# Substitutions in a nanobody modelled against CyaY

The target was the iron-sulfur cluster assembly protein CyaY from Colwellia.

Target sequence: MNDSQYNLLADEIILQIEEAIEDCGTDIDYEGVGGMLTLTFKSGSKVIINKQAPLQEIWVATKFNGHHFQCEDGQWTDKRGGGELWQFLSKAISIQADTEITISAG

Starting nanobody, numbered sequentially along the chain: EVQLVESGGGLVQAGGSLGLSCSASGLTSIIDYMGWYRQAPGKQREFVARIFSDGDTDYADTVKGRFTISRDNAKNTVYLQMNSLKPEDTAVYYCSSLLILEGQYWGQGTLVTVSS

Co-folded model of the target and the binder:
């Protein structure tokens, strides 16, 4: 995957996450700046989604851990135990929002 | 404030070796990884090597087998041993650390020049 393809896919997934959060029915604040998306929960805790272009990864930091997602065949996966991105985000967001939330690409 | 300080850069002949170090101070959260990136004039910054908090390492294909990253956790210091250097390795080398709650931090860079 070249740099232009990575940036297109990474920008797309970050936008899809923003839209999913806006549509999820739970009050989660979000702010996107320069390839970084910050989710802020009612508790004040955060989830950070950030582009890592030199590695062609998406970094997701929860209040517990950092996870590194790579895109293969249109699917973002953390091979170090995080699994598939949307399933991972749904779990992480549910924990930090203290309610069950499921998000997907739409 | 978080600070990353690189040292060890300089001029070296092709085929030679050079060791870099990077000390982290002012840490306010847990390090996810520390690593090295480099940028040659007129080129984009590229990944070189990283070491995760659990000791796992990753290397760019262009340096694998020649460069070794290691760390001293007690000192929050990461090292990059560069062997079999080539003129193509000439770049400013940047230390970077990714902190769980704060994101990515960068050092000031140290110049490595490999002459043929």
């Amino acid at each position: 995957m070249n740099d232009s393809q990575y940036n297109l896919l990474a920008d797309e997934i970050i936008l899809q996450i923003e839209e999913a959060i806006e549509d999820c029915g739970t009050d989660i604040d979000y702010e996107g700046v320069g390839g970084m998306l910050t989710l802020t929960f009612k508790s004040g805790s955060k989830v950070i989604i950030n582009k890592q272009a030199p590695l062609q990864e998406i970094w997701v930091a929860t209040k517990f851990n950092g996870h590194h997602f790579q895109c293969e065949d249109g699917q973002w996966t953390d091979k170090r135990g995080g699994g598939e991105l949307w399933q991972f985000l749904s779990k992480a967001i549910s924990i930090q929002a203290d309610t069950e939330i499921t998000i997907s690409a739409g | 404030e978080v600070q990353l300080v690189e040292s060890g850069g300089g001029l070296v002949q092709a085929g030679g070796s050079l060791g870099l170090s990077c000390s982290a101070s002012g840490l306010t959260s847990i390090i996810d990884y520390m690593g090295w990136y480099r940028q040659a004039p007129g080129k984009q910054r590229e990944f070189v090597a990283r070491i995760f908090s659990d000791g796992d390492t990753d290397y760019a294909d262009t340096v694998k087998g020649r460069f070794t990253i290691s760390r001293d956790n007690a000192k929050n210091t990461v090292y990059l041993q560069m062997n079999s250097l080539k003129p193509e390795d000439t770049a400013v080398y940047y230390c970077s650390s990714l902190l769980i709650l704060e994101g990515q931090y960068w050092g000031q860079g140290t110049l490595v020049t490999v002459s043929s």

All structures and binding changes here were computed, and none was measured.

## CDR1, CDR3 and the target's W59

The first mutant combined D32Y and Y33K in the binder's CDR1, D54E in CDR2 and L98F in CDR3. D32 had hydrogen-bonded to the target's W59 and H68, while Y33 had hydrogen-bonded to Q52 and rested on H68. D54 had formed a salt bridge with the target's R80, and L98 had packed against W59. Predicted binding deteriorated, and the starting design remained the current lead. The mutant had no reliable pose, so the loss could not be traced to any one contact.

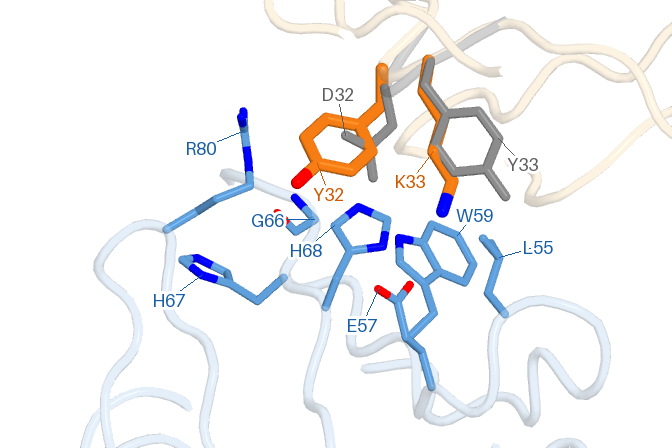
D32Y and Y33K overlaid on the earlier pose near target W59, G66 and H68, with old side chains gray, new ones orange and target residues blue. Throughout, dashed lines are the polar contacts of just the one model drawn; some don't hold up in repeat predictions, and the text doesn't count them.

D32Q alone replaced the aspartate that bonded to the target's W59 and H68 with a longer, neutral amide. The nanobody ended up a weaker predicted binder, with an uncertain placement. Glutamine can also form hydrogen bonds, so aspartate's charge or shorter reach may have mattered.

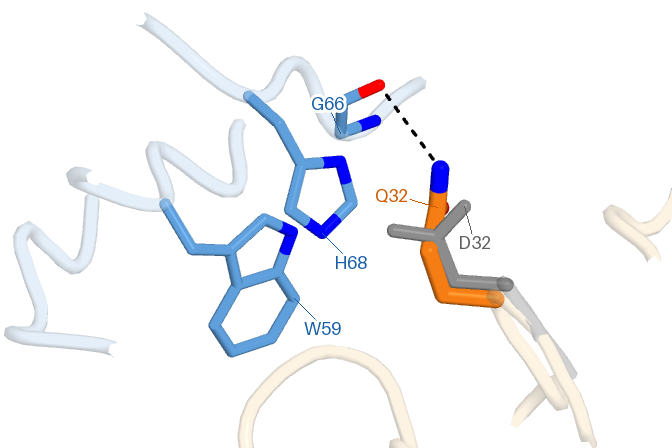
D32Q beside target W59, G66 and H68.

The next mutant carried D32T, R50W, G103F and Q104F. Besides the bonds from D32, these affected R50 in CDR2, which lay against the target's L55 and paired with E57. In CDR3, G103 had grazed the target's W59 and Q104 had hydrogen-bonded to Q52. The changes seemed to hurt modelled binding, and no dependable complex emerged. Trading polar side chains for aromatic rings may have sacrificed pairings that packing could not replace.

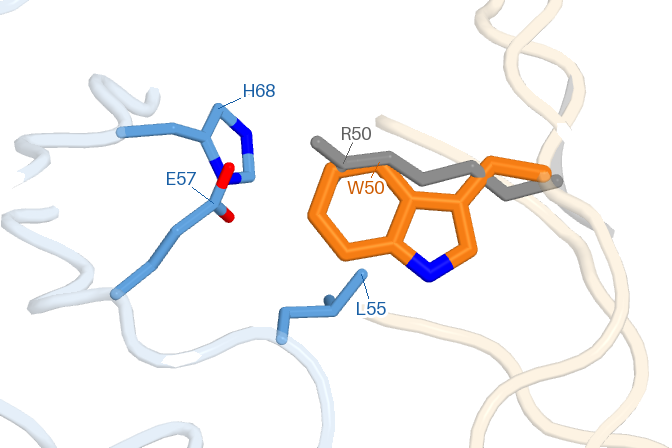
R50W overlaid on the earlier pose, with target L55, E57 and H68.

G103V added a branched side chain where the binder had only brushed the target's W59. The model indicated impaired binding and gave no trustworthy pose. Glycine permits backbone shapes that valine resists, so the cost may have lain in the conformation of CDR3.

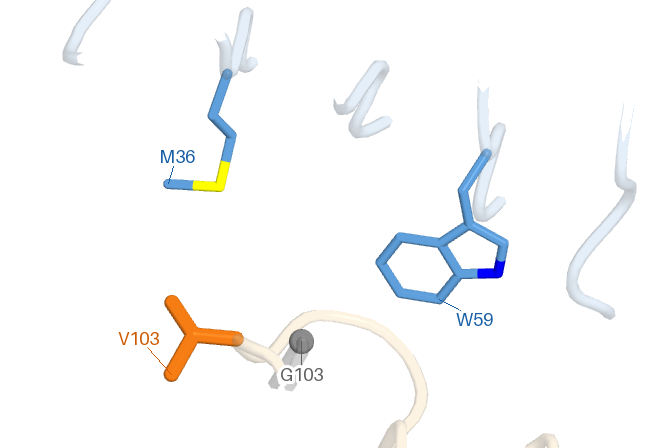
G103V near target M36 and W59.

D32H put an imidazole ring in place of the carboxylate that bonded to the target's W59 and H68. Computationally, this mutant bound less favorably than the current lead and could not be placed with confidence. Like glutamine, histidine was polar but larger and lacked a negative charge, which again suggested a specific need for aspartate.

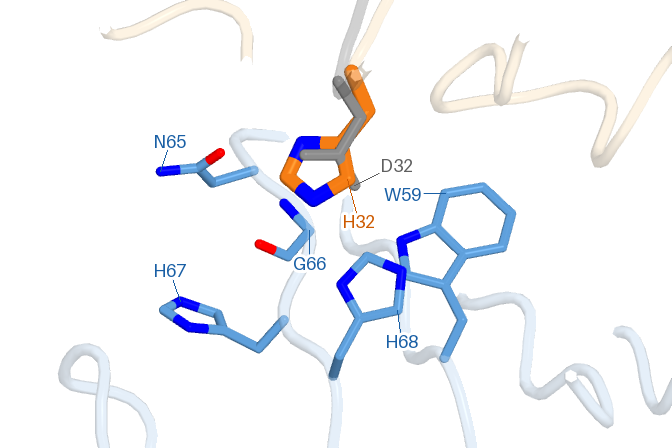
D32H among target W59, G66 and H68.

L98S shortened the CDR3 side chain that packed against the target's W59 and gave it a hydroxyl. Modelled with the target, the mutant appeared to be a weaker binder, and its pose was unresolved. Serine probably offered too little nonpolar surface to cover the tryptophan ring.

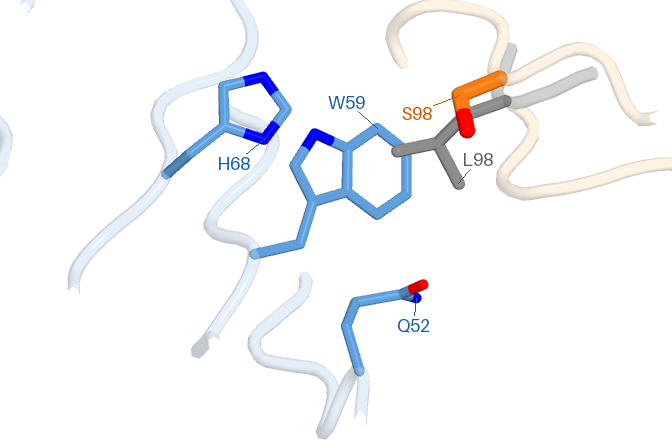
L98S with target Q52, W59 and H68.

## CDR2 and the middle of CDR3

R50G, F52I, L99I and I100A came together. In CDR2, R50 had contacted the target's L55 and E57, and F52 had lain against H68 and R80. In CDR3, L99 had skimmed the target's W59 and I100 had packed against N65. Predicted binding declined, with no reliable pose. Removing a salt bridge and much side-chain bulk at once was a plausible cause.

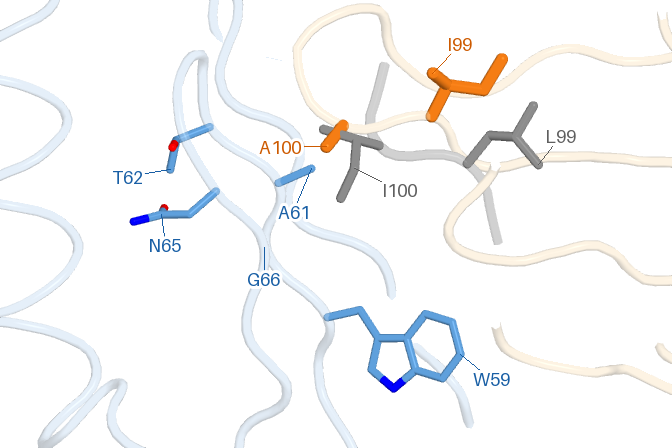
I100A and L99I near target W59, A61 and N65.

Another mutant combined F52L, D54G, L98I and I100L. The original residues had touched the target at H68 and R80 (F52), R80 (D54), W59 (L98) and N65 (I100). The result was a weaker predicted binder with no well-defined placement. Glycine could not preserve the D54 salt bridge, but the three hydrophobic substitutions could not be judged separately from that loss.

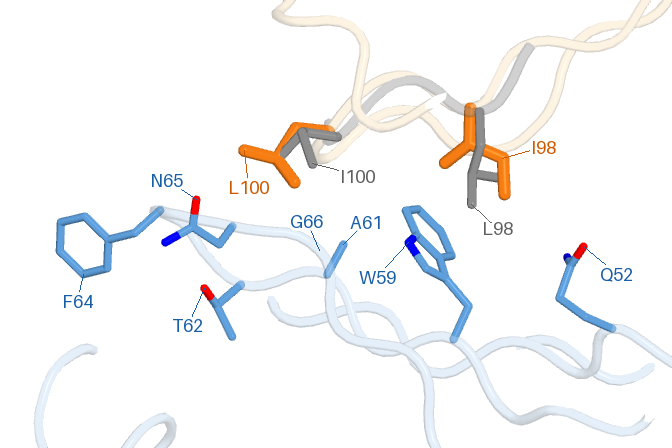
I100L and L98I near target W59, F64 and N65.

R50Y, F52G, I100F and Q104H altered the binder's contacts with the target's L55 and E57, H68 and R80, N65, and Q52, respectively. This set seemed to harm modelled binding, and the pose was again uncertain. The loss of the R50 charge or the F52 ring may have contributed. The starting design was still the current lead.

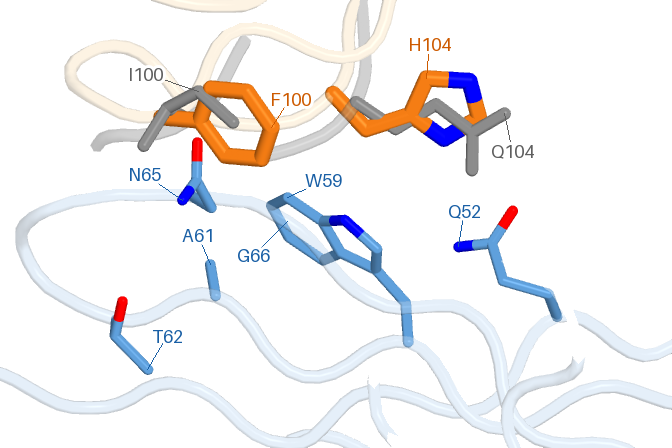
I100F and Q104H overlaid on the earlier pose, with target Q52, W59 and N65.

The next mutant carried Y33E, L98W, I100L and L101T. Y33 had engaged the target's Q52 and H68, L98 had contacted W59, and I100 had contacted N65. L101 had only grazed the target's I48, T62 and K63. The model indicated greatly improved binding, and this mutant became the current lead.

E33 hydrogen-bonded to both Q52 and H68 of the target, while D32 lost its bond to H68. W98 spread across the target's N50, Q52 and W59, L100 reached A61 as well as N65, and T101 just brushed I48. A carboxylate may have suited the polar patch at H68, and leucine may have fitted better beside N65, but no single substitution could be credited.

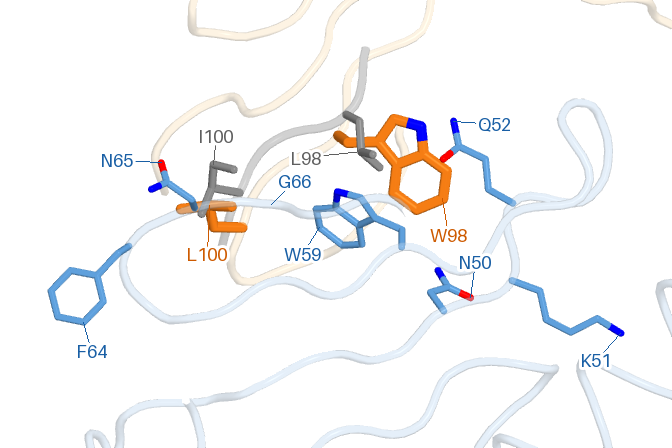
I100L and L98W with target N50, Q52, W59 and N65.

F52L, D56R, L99Y and T101M were then made in this new lead. F52 had packed against the target's H68 and R80, and D56 in CDR2 had formed a salt bridge with R80. L99 and T101 had made only glancing contacts, with W59 and I48 respectively. Computationally, the mutant bound far less favorably than the current lead.

R56 now brought a positive charge close to the target's R80, L52 kept only the H68 contact, and Y99 found no stable partner. The binder's D32 and E33 also lost hydrogen bonds to W59 and Q52. M101 gained packing against the target's S45, K46 and K63, and a few contacts formed elsewhere, but these did not compensate. Charge repulsion was a likely contributor, although it was not tested alone.

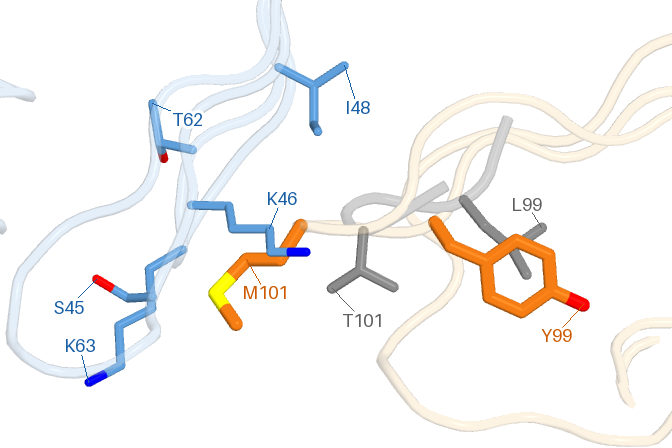
T101M and L99Y, with target S45, K46, I48 and K63.

D32Y, R50K, D54E and L100I followed. In the current lead, D32 touched the target's W59 and G66, R50 touched L55 and E57, D54 paired with R80, and L100 lay against A61 and N65. The modelled mutant appeared to be a much weaker binder and had no dependable pose. Three of the substitutions were conservative, but even these changed reach or branching, and tyrosine removed the charge at position 32.

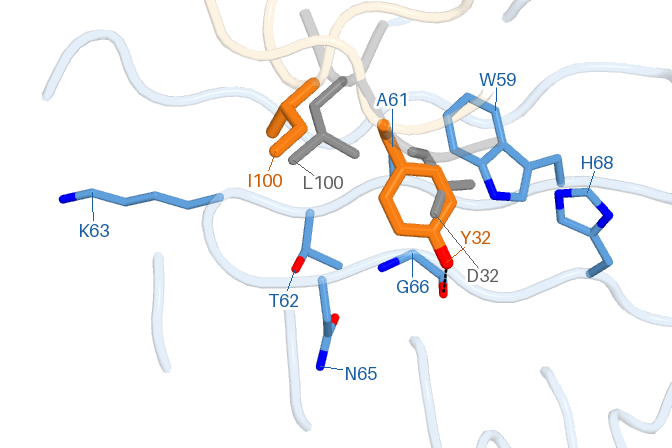
L100I and D32Y near target W59, A61, N65 and G66.

## Binder position 98

W98L restored leucine where the binder's tryptophan had covered the target's N50, Q52 and W59. Predicted binding improved, and this mutant became the current lead.

L98 touched only W59, but its neighbors adjusted. The binder's D32 gained packing against W59 and a hydrogen bond to the backbone of G66, and Q104 regained its bond to Q52. Contacts from E33 to Q52, F52 to H68 and L100 to A61 were lost. The smaller side chain may have let the loops settle more favorably. The earlier gain evidently came from some combination of Y33E, I100L and L101T, all of which were carried forward.

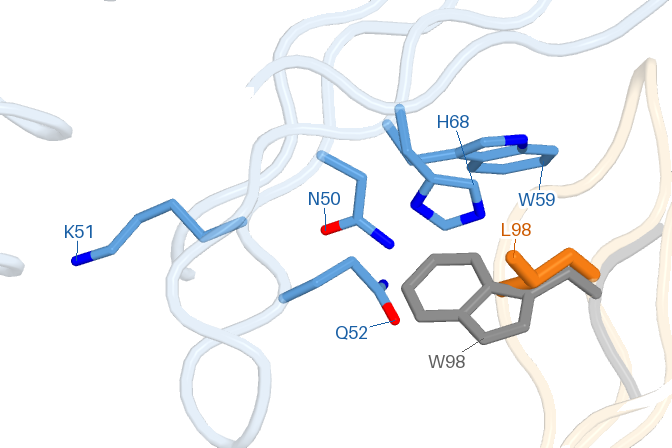
W98L beside target N50, Q52 and W59.

L98Y placed a phenol ring where leucine packed against the target's W59. The nanobody ended up a far weaker predicted binder. Y98 touched Q52 as well as W59, and the binder's F52 regained H68, so the contacts alone did not explain the drop. With serine, tryptophan and tyrosine all trailing leucine, the site appeared to prefer a medium-sized aliphatic side chain.

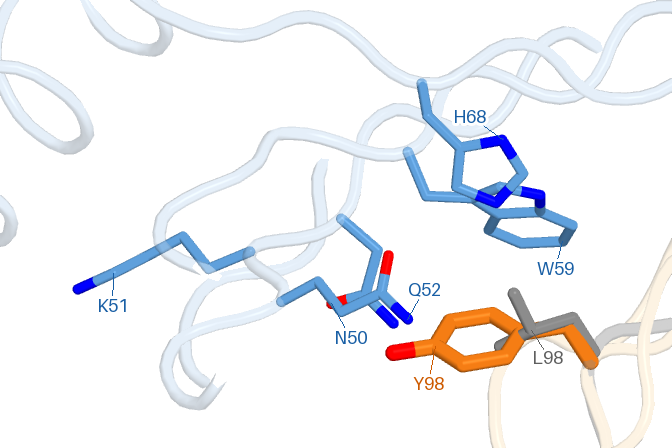
L98Y with target N50, Q52 and W59.

## CDR1 and the far end of CDR3

The next mutant combined T28I, E33Y, L100I and T101I. T28 in CDR1 had no lasting target contact, whereas E33 hydrogen-bonded to and packed against the target's H68. L100 rested on the target's F64 and N65, and T101 brushed K46 and I48. These changes seemed to hurt modelled binding severely, leaving no reliable pose. All three substitutions retained in the current lead had been replaced, which probably accounted for the loss.

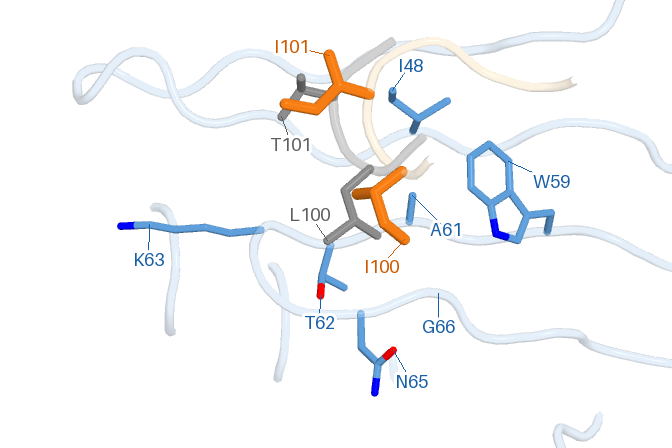
L100I and T101I near target I48, A61 and N65.

I30S, at another CDR1 position without a stable target contact, was combined with E33Y, L100I and T101L. The latter three restored the starting residues at the contacts with the target's H68, with F64 and N65, and with K46 and I48. The model indicated greatly impaired binding.

S30 stayed clear of the target, Y33 returned to Q52 and H68, and I100 touched only N65. The binder's D32 regained its bond to H68 but lost its W59 packing and its bond to the G66 backbone. L101 packed broadly against the target's K46, I48, A61, T62 and K63, showing that wider contact need not mean better predicted binding. The result supported E33, L100 and T101 as a group, though an effect of I30S could not be excluded.

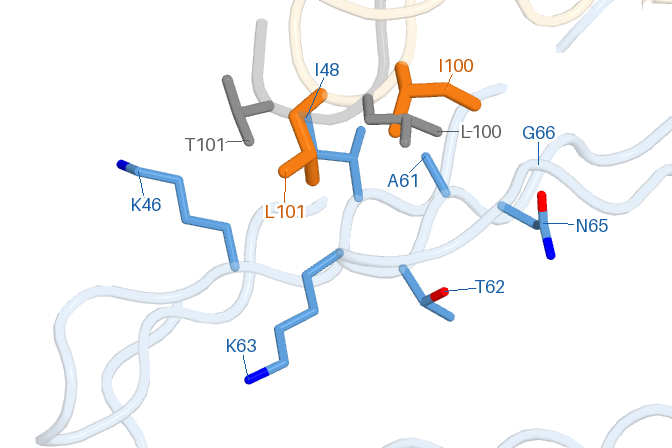
L100I and T101L among target K46, I48, A61, T62, K63 and N65.

G103F added a large ring where the binder's glycine lightly touched the target's M36, I48 and W59. Computationally, it bound far less favorably than the current lead. F103 packed against M36 and the binder's F52 regained H68, so the new contacts offered no clear explanation. As with valine, a side chain here may have crowded or strained CDR3.

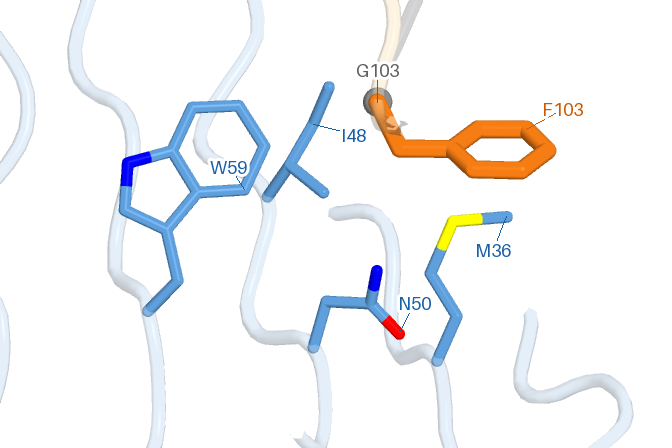
G103F near target M36, I48 and W59.

## The whole interface

The best design was the W98L mutant, which differed from the start by Y33E, I100L and L101T. It had a confidently modelled interface and far better predicted binding than the starting nanobody.

Final sequence: EVQLVESGGGLVQAGGSLGLSCSASGLTSIIDEMGWYRQAPGKQREFVARIFSDGDTDYADTVKGRFTISRDNAKNTVYLQMNSLKPEDTAVYYCSSLLLTEGQYWGQGTLVTVSS

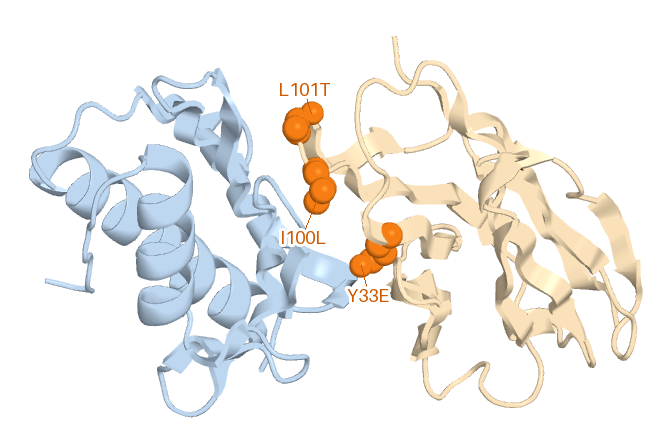
The final complex, with the target pale blue, the binder pale orange and the side chains that differ from the start shown as orange spheres.

Around the target's W59, the predictions favored aspartate at binder position 32, leucine at 98 and glycine at 103, each supported by single substitutions. They favored E33 against the target's H68, L100 against F64 and N65, and a small polar T101 as a set whose individual contributions remained unknown.

The favored design also matched the target's charges, with R50 opposite E57 and both D54 and D56 opposite R80. Its F52 packed against R80 and its Q104 hydrogen-bonded to Q52, although these positions and the charged ones were only varied in combinations. The framework contacts, Y37 with the target's P54, F47 with L55 and Q44 with D3, were never varied.

The predictions argued against replacing D32, putting serine or an aromatic ring at 98, adding bulk at 103 and, less conclusively, placing a positive charge beside the target's R80. Overall, they favored complementary charges and modest, well-fitting side chains over larger ones that simply touched more of the target.